# Redesigning a minibinder for a bacterial two-component system response regulator

Target: MKKILCVDDEPGILKVVEVVFQLEGFEVHTALSGYEMFEKLQSLTPDIILLDVLMPGMDGFEVCQKLKAEKETEKIPVVMFSVRCDIKDVERATQAGACRHIPKPVGMDNLVQQIKEVLKEMEQES

Starting binder: QEERILERLRKLKREAEEALREADPEKARKVRRFKMNLEWVRELTMKAMEKGKDLGRVEELLAFFERFFREEILPQ

This is the structural model for those sequences.
């Protein structure tokens, strides 16, 4: 069972994403901020992180940079999921170390498929 | 159960659309995000009906958004 950690400051989006991925067979964990996410990572090793960009305090680019700067978390794939999806935002996500940038809104099946594709790619790299 | 879930979803979508027409810019942003989440609830409902399972989980999710609308969206 794959573990996904979903990080977003909006409770509504986290609730629907939680159910979507639970029904797809994931063990789902959620965080309302980058700070909460880092607390959970002390005792959780997710297989993938779904990360919003627009969050108060620590935004998703900073969160991703911090994840990639730490040995314990640098190998966890990070997928950005954000309303900020212009070319500059995609370049910033890539420079921060994210492996995908998925726009909001997107169809439910499209999001699930892209997450599964990333996980499949990670298996092939080992 | 299926027809009741669909009717509740349609009602909630209509209420959100009504709220949007009278909303100031901040409330309108909240309502639009809420409508986006409802679209995924609709997609989950259709998938659950096609599979013939998970309708209980979908109903719980719909109940969550019905409460969320009353408590977080509608208040003045």
């Amino acid at each position: 069972m794959k573990k996904i950690l979903c990080v977003d400051d909006e409770p509504g989006i986290l609730k629907v994403v939680e159910v979507v991925f639970q029904l797809e067979g994931f063990e789902v964990h959620t965080a309302l901020s980058g700070y909460e996410m880092f607390e959970k990572l002390q005792s959780l090793t997710p297989d993938i992180i779904l990360l919003d960009v627009l969050m108060p305090g620590m935004d998703g680019f900073e969160v991703c940079q911090k994840l990639k700067a730490e040995k314990e978390t640098e190998k966890i794939p990070v997928v950005m999921f954000s309303v900020r999806c212009d070319i500059k935002d995609v370049e910033r996500a890539t420079q921060a170390g994210a492996c995908r940038h998925i726009p909001k809104p997107v169809g439910m099946d499209n999001l699930v498929q892209q997450i599964k594709e990333v996980l499949k790619e990670m298996e092939q790299e080992s | 159960q299926e027809e009741r879930i669909l009717e509740r979803l349609r009602k909630l979508k209509r209420e959100a659309e009504e709220a949007l027409r009278e909303a100031d810019p901040e409330k309108a942003r909240k309502v639009r995000r809420f409508k986006m989440n409802l679209e995924w609830v609709r997609e989950l409902t259709m998938k659950a009906m096609e599979k013939g399972k998970d309708l209980g989980r979908v109903e719980e999710l719909l109940a969550f958004f019905e409460r969320f609308f009353r408590e977080e969206i509608l208040p003045q």

Nothing here is measured in a lab: every structure and every outcome is a computer prediction.

## p.Leu61Ile

Can isoleucine replace the binder's Leu61, which rests against the target's Lys15, Val16 and Val19? The candidate is predicted to bind far worse and has no reliable pose. Isoleucine branches closer to the backbone, which may fit poorly between these helices.

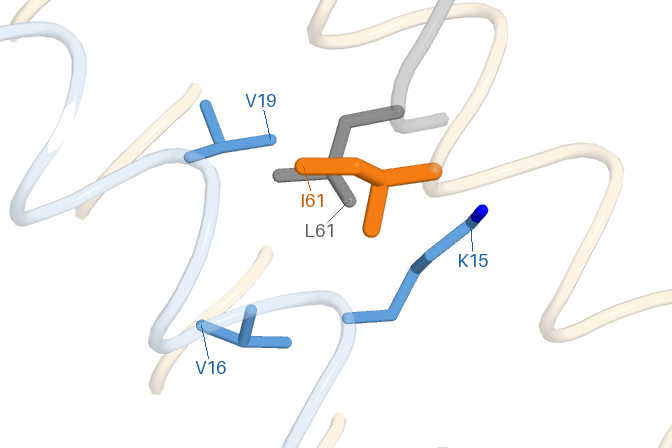
p.Leu61Ile beside Lys15, Val16 and Val19, with the old side chain gray, the new one orange and target residues blue. Here and below, any dashes link polar atoms that lie close in one sampled model; the text counts only contacts that most of the models share.

## p.Ile5Leu, p.Arg33Lys and p.Trp40His

Ile5 lies off the interface, Arg33 pairs with target Glu10, and Trp40 fills a hydrophobic patch including target Val16, Phe81 and Met108. What happens when all three change? The set is predicted to be neutral, and the parent stays. Lys33 keeps the salt bridge, while His40 touches only Val16 and Met108, so tryptophan's broad coverage seems dispensable.

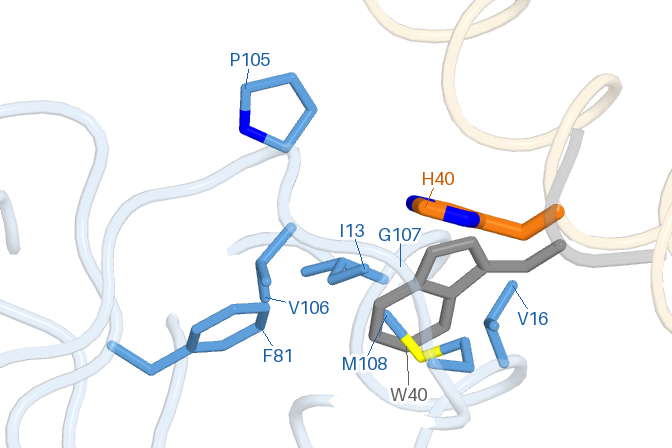
p.Trp40His near target Val16, Phe81 and Met108.

## p.Arg57Ser, p.Leu61Trp and p.Phe64Tyr

Arg57 meets target Gln22 and Leu23, while Leu61 and Phe64 share target Lys15. How does this reworked third helix fare? It underperforms badly in silico, with no trustworthy pose. Crowding by Trp61 is one possibility, though nothing isolates it.

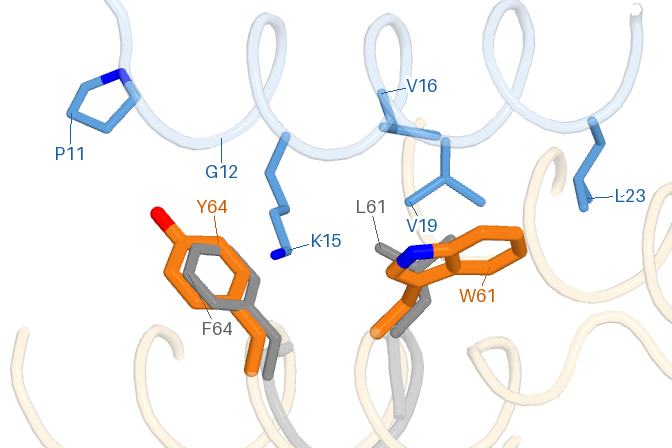
p.Leu61Trp and p.Phe64Tyr, overlaid on the parent's pose near target Lys15, Val16 and Val19.

## p.Trp40His, p.Met49Ile, p.Arg57Leu and p.Leu61Ala

What if Trp40 on the hydrophobic patch, Arg57 by target Gln22 and Leu61 against the target's helix all shrink, while noncontacting Met49 also changes? This candidate is expected to be a stronger binder and becomes the parent.

His40 touches Val16 and Met108, Leu57 lies against Gln22 and Leu23, and Ala61 keeps only Lys15. The binder's Phe64 gains target Pro11, and Phe65 gains Lys15. Smaller side chains may let the helices settle closer, but no single substitution can be credited.

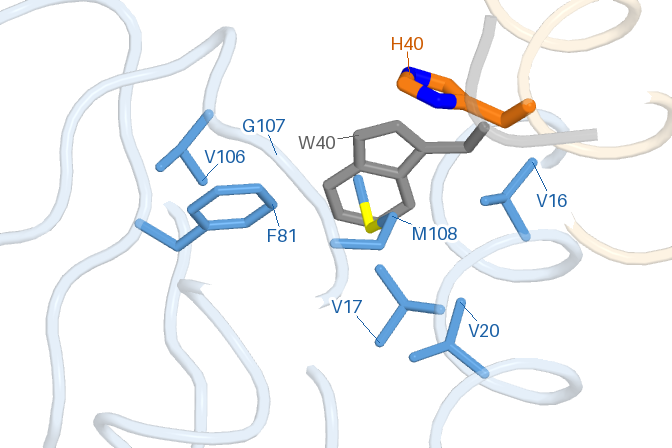
p.Trp40His among target Val16, Val20, Phe81 and Met108.

## p.Arg33Lys, p.Ala48Val and p.Lys53Arg

Arg33 pairs with target Glu10, Ala48 makes no lasting contact, and Lys53 grazes target Leu23. Do three conservative substitutions matter? Together they are predicted to be beneficial, and all are carried forward.

Lys33 retains Glu10, Val48 reaches Leu23, and Arg53 hydrogen-bonds to Leu23's backbone. As the pose shifts, binder Glu60 pairs with target Lys15 and Phe68 meets Pro11. Added grip at both ends of the target's helix could explain the gain.

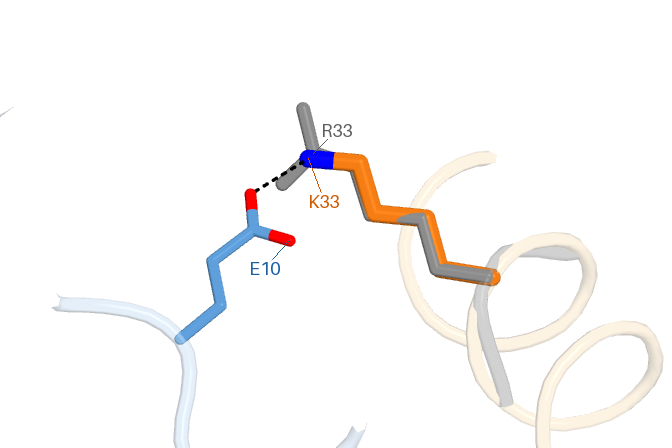
p.Arg33Lys beside target Glu10.

## p.Met46Leu

Does it matter if Met46, on the second helix but clear of the target, becomes leucine? The substitution is predicted to make no real difference and is not kept. Leu46 also stays off the interface, although binder Phe68 loses target Pro11.

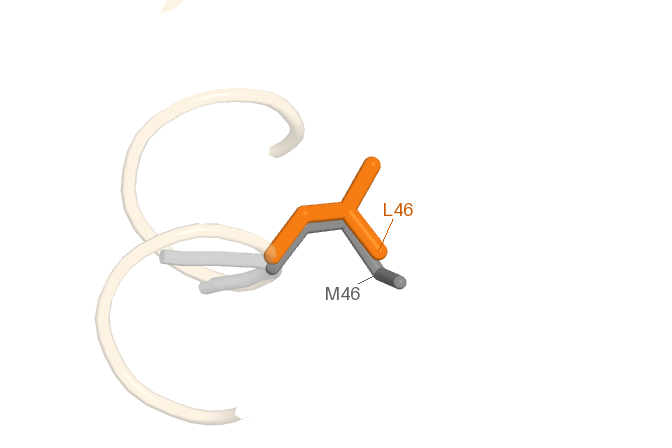
p.Met46Leu, with no target residue close enough to draw.

## p.Ala19Glu

The binder's Ala19 sits on its first helix, without steady target contact. What does a negative charge do there? The candidate outperforms the parent in silico and replaces it. Glu19 makes no steady contact either, though binder His40 gains target Lys104 and Lys47 gains Val20. Any effect seems indirect, and the contacts leave it unexplained.

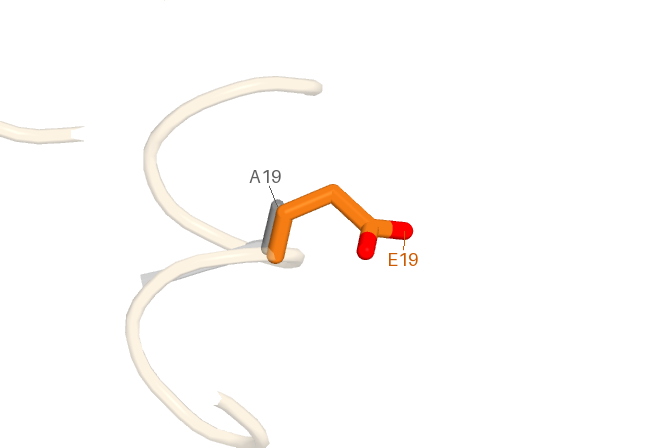
p.Ala19Glu, with the old binder overlaid on the new pose and no target residue nearby.

## p.Lys33Ser

In the current parent, Lys33 forms salt bridges with the target's Asp8, Asp9 and Asp52. Can serine stand in? It is expected to hurt. Ser33 only brushes Glu10, and the pose shifts. A short, neutral side chain presumably can neither reach the acidic pocket nor offset its charge.

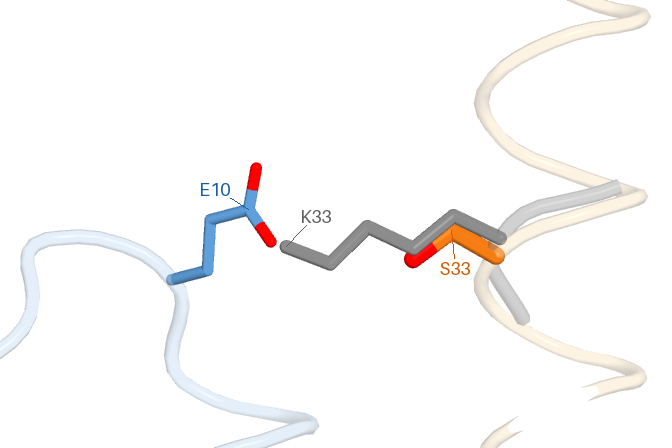
p.Lys33Ser near target Glu10, with the old binder overlaid on the new pose.

## p.Lys33Tyr, p.His40Tyr and p.Glu60Tyr

Lys33 occupies the acidic pocket, His40 hydrogen-bonds to target Val106's backbone, and Glu60 pairs with target Lys15. How do three tyrosines compare? The candidate is expected to be a much weaker binder. Tyr40 keeps the backbone bond, while Tyr33 and Tyr60 hydrogen-bond to Lys104 and Lys15. These neutral partners probably cannot make up for the lost salt bridges.

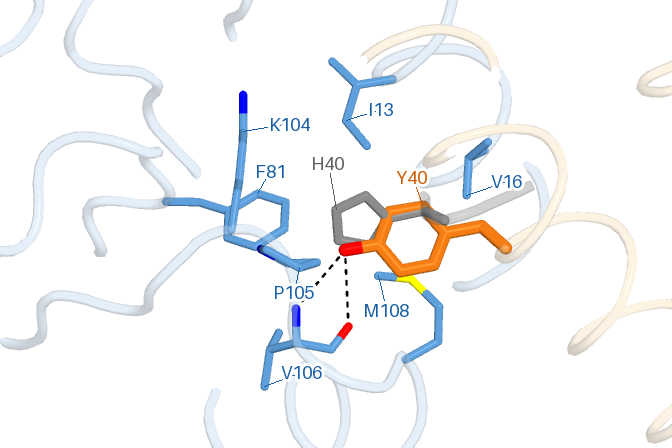
p.His40Tyr near target Ile13, Pro105, Val106 and Met108.

## p.Lys33Arg, p.Glu43Ser, p.Lys51Tyr and p.Glu60Lys

Lys33 and Glu60 make salt bridges, Glu43 bonds to target Met108's backbone, and Lys51 skims target Leu23. What follows from changing all four? The set is predicted to be strongly deleterious. In a shifted pose, Arg33 pairs only with Glu10, Ser43 and Tyr51 lack steady contacts, and Lys60 hardly reaches Lys15. Arginine may fit the pocket poorly, and Lys60 may be repelled by Lys15.

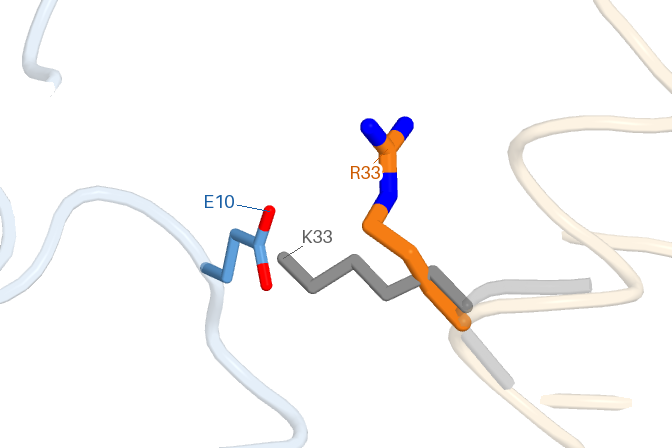
p.Lys33Arg near target Glu10, with the old binder overlaid on the new pose.

## p.Phe34Ala, p.Asn37Ala, p.Leu57His and p.Glu60Asp

Phe34 leans on target Glu10, Asn37 hydrogen-bonds to Glu10 and Lys104, Leu57 touches Val19, and Glu60 pairs with Lys15. Can all four be exchanged? The candidate is predicted to bind much worse and cannot be placed with confidence. Removing Asn37's hydrogen-bonding amide is a plausible contributor, but the effects cannot be separated.

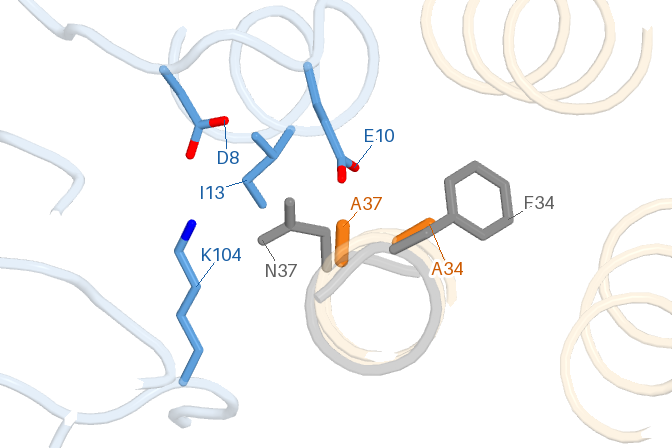
p.Phe34Ala and p.Asn37Ala, overlaid on the parent's pose near target Glu10, Ile13 and Lys104.

## p.Val41His

Val41 only just reaches target Val16, so what does a larger side chain do? This candidate underperforms in silico. His41 does sit against Val16, while neighboring His40 trades target Lys104 for Phe81 and Val106. A polar ring may suit this greasy spot poorly, though the contacts give no clear reason.

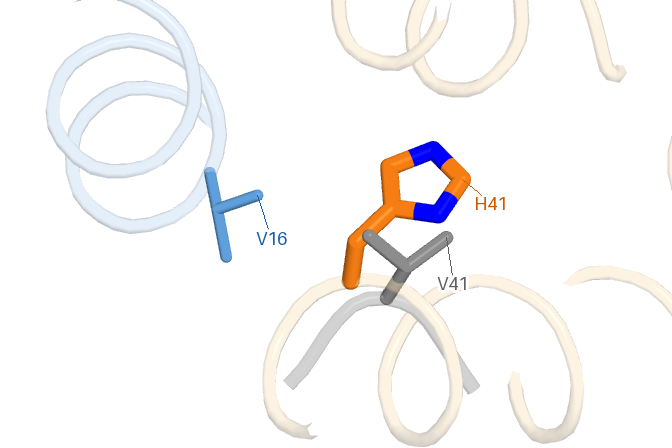
p.Val41His beside target Val16.

## p.His40Phe, p.Leu57Phe, p.Ala61Asn and p.Phe68His

His40 bonds to the target's backbone, while Leu57, Ala61 and Phe68 touch target Val19, Lys15 and Pro11, respectively. How does this mix of bulk and polarity fare? It is expected to hurt greatly, and no dependable pose emerges. Phe40 cannot make histidine's hydrogen bond and Asn61 may crowd the helix, but neither is tested alone.

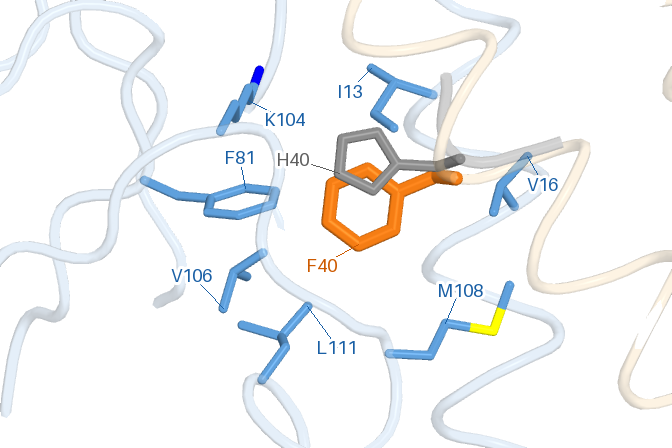
p.His40Phe near target Ile13, Phe81, Val106 and Met108.

## p.Lys30Gln, p.Met36Trp and p.Leu57Gln

Lys30 grazes target Glu10, Met36 nestles against Val83 and Pro105, and Leu57 covers Val19. What do two glutamines and a tryptophan bring? The candidate is expected to be a weaker binder. Gln30 loses contact, Trp36 meets Ile13 instead, and Gln57 makes only glancing contacts. The pose shifts and binder Lys33 trades the three aspartates for Glu10, a likely source of the loss.

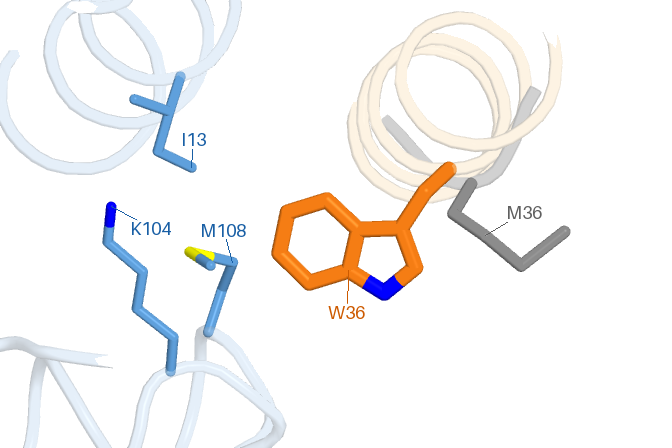
p.Met36Trp near target Ile13, Lys104 and Met108, with the old binder overlaid on the new pose.

## p.Phe65Leu

Phe65 covers the target's Gly12, Ile13 and Val16. Will leucine serve? The substitution is predicted to be deleterious. Leu65 scarcely reaches Gly12, the pose shifts, and binder Lys33 leaves the aspartates. A broad ring seems to fill the space over the glycine and steady the whole arrangement.

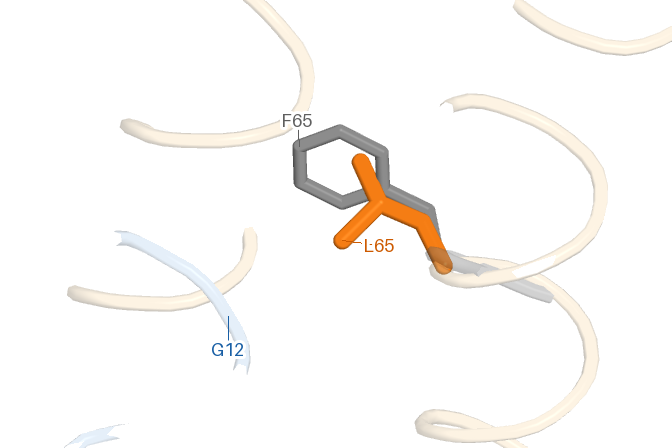
p.Phe65Leu near target Gly12, with the old binder overlaid on the new pose.

## p.Phe34Leu

Phe34 lies against target Glu10 and hydrogen-bonds to it through the backbone. What does leucine do here? The candidate is predicted to bind worse. Leu34 has no lasting contact, and binder Lys33 loses the aspartates as the pose moves. The ring may help position its lysine neighbor.

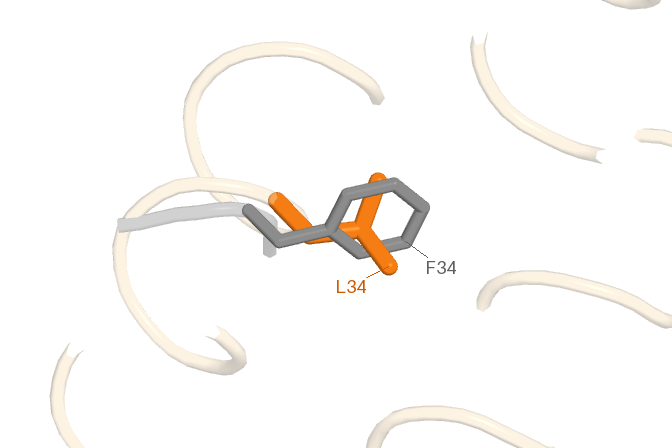
p.Phe34Leu, with the old binder overlaid on the new pose and no target residue nearby.

## p.Lys30Ile, p.Phe34Tyr, p.Asn37Asp and p.Glu43Asp

Lys30, Phe34 and Asn37 all meet target Glu10, and Glu43 reaches Met108's backbone. How does the second helix take these four substitutions? They underperform in silico. Of the four, only Asp37 touches the target, at Gly12, and the shifted pose takes binder Lys33 off the aspartates. Asp37 may be repelled by Glu10, and Asp43 may be too short.

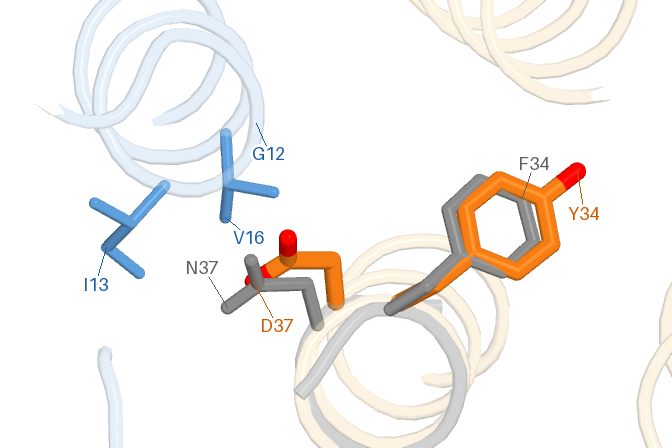
p.Phe34Tyr and p.Asn37Asp near target Gly12, Ile13 and Val16, with the old binder overlaid on the new pose.

## The resulting design

The best design carries p.Ala19Glu, p.Arg33Lys, p.Trp40His, p.Ala48Val, p.Met49Ile, p.Lys53Arg, p.Arg57Leu and p.Leu61Ala. It is predicted to bind far better than the starting binder, with a confidently modelled interface.

Final binder: QEERILERLRKLKREAEEELREADPEKARKVRKFKMNLEHVRELTMKVIEKGRDLGLVEEALAFFERFFREEILPQ

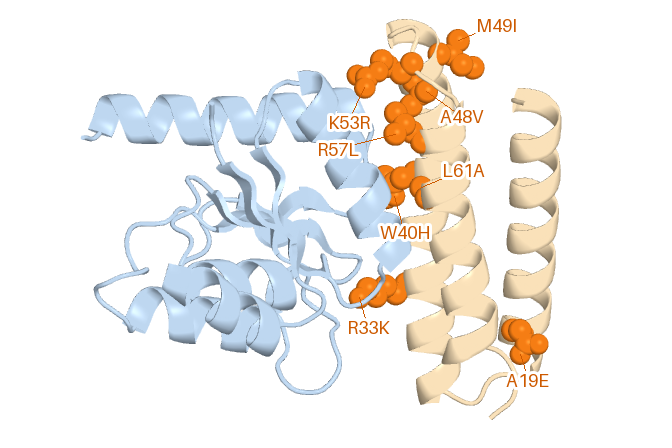
The final complex, with the target pale blue, the binder pale orange and the changed side chains as orange spheres.

## What this target wants

The predictions favor a lysine at binder position 33, reaching the target's Asp8, Asp9 and Asp52. Around it, they favor Phe34 against Glu10, Asn37 bonding to Glu10 and Lys104, and a flexible Met36 on Val83 and Pro105. Binder His40 and Glu43 supply hydrogen bonds to the backbone of the target's Val106 and Met108.

Along the target's helix, the favored binder has an aromatic Phe65 over Gly12, Phe64 and Phe68 at Pro11, a small Ala61, and leucines at 44 and 57 against Val19. Complementary charges line the edges: binder Glu60 meets Lys15, and Lys47 meets Glu24 and Asp109. Support for many of these comes only from modelled contacts or grouped substitutions.

Single substitutions argue against serine at 33, leucine at 34 or 65, histidine at 41 and, in the starting binder, isoleucine at 61. More broadly, the predictions disfavor changes that pull Lys33 out of the acidic pocket, even when new contacts form elsewhere.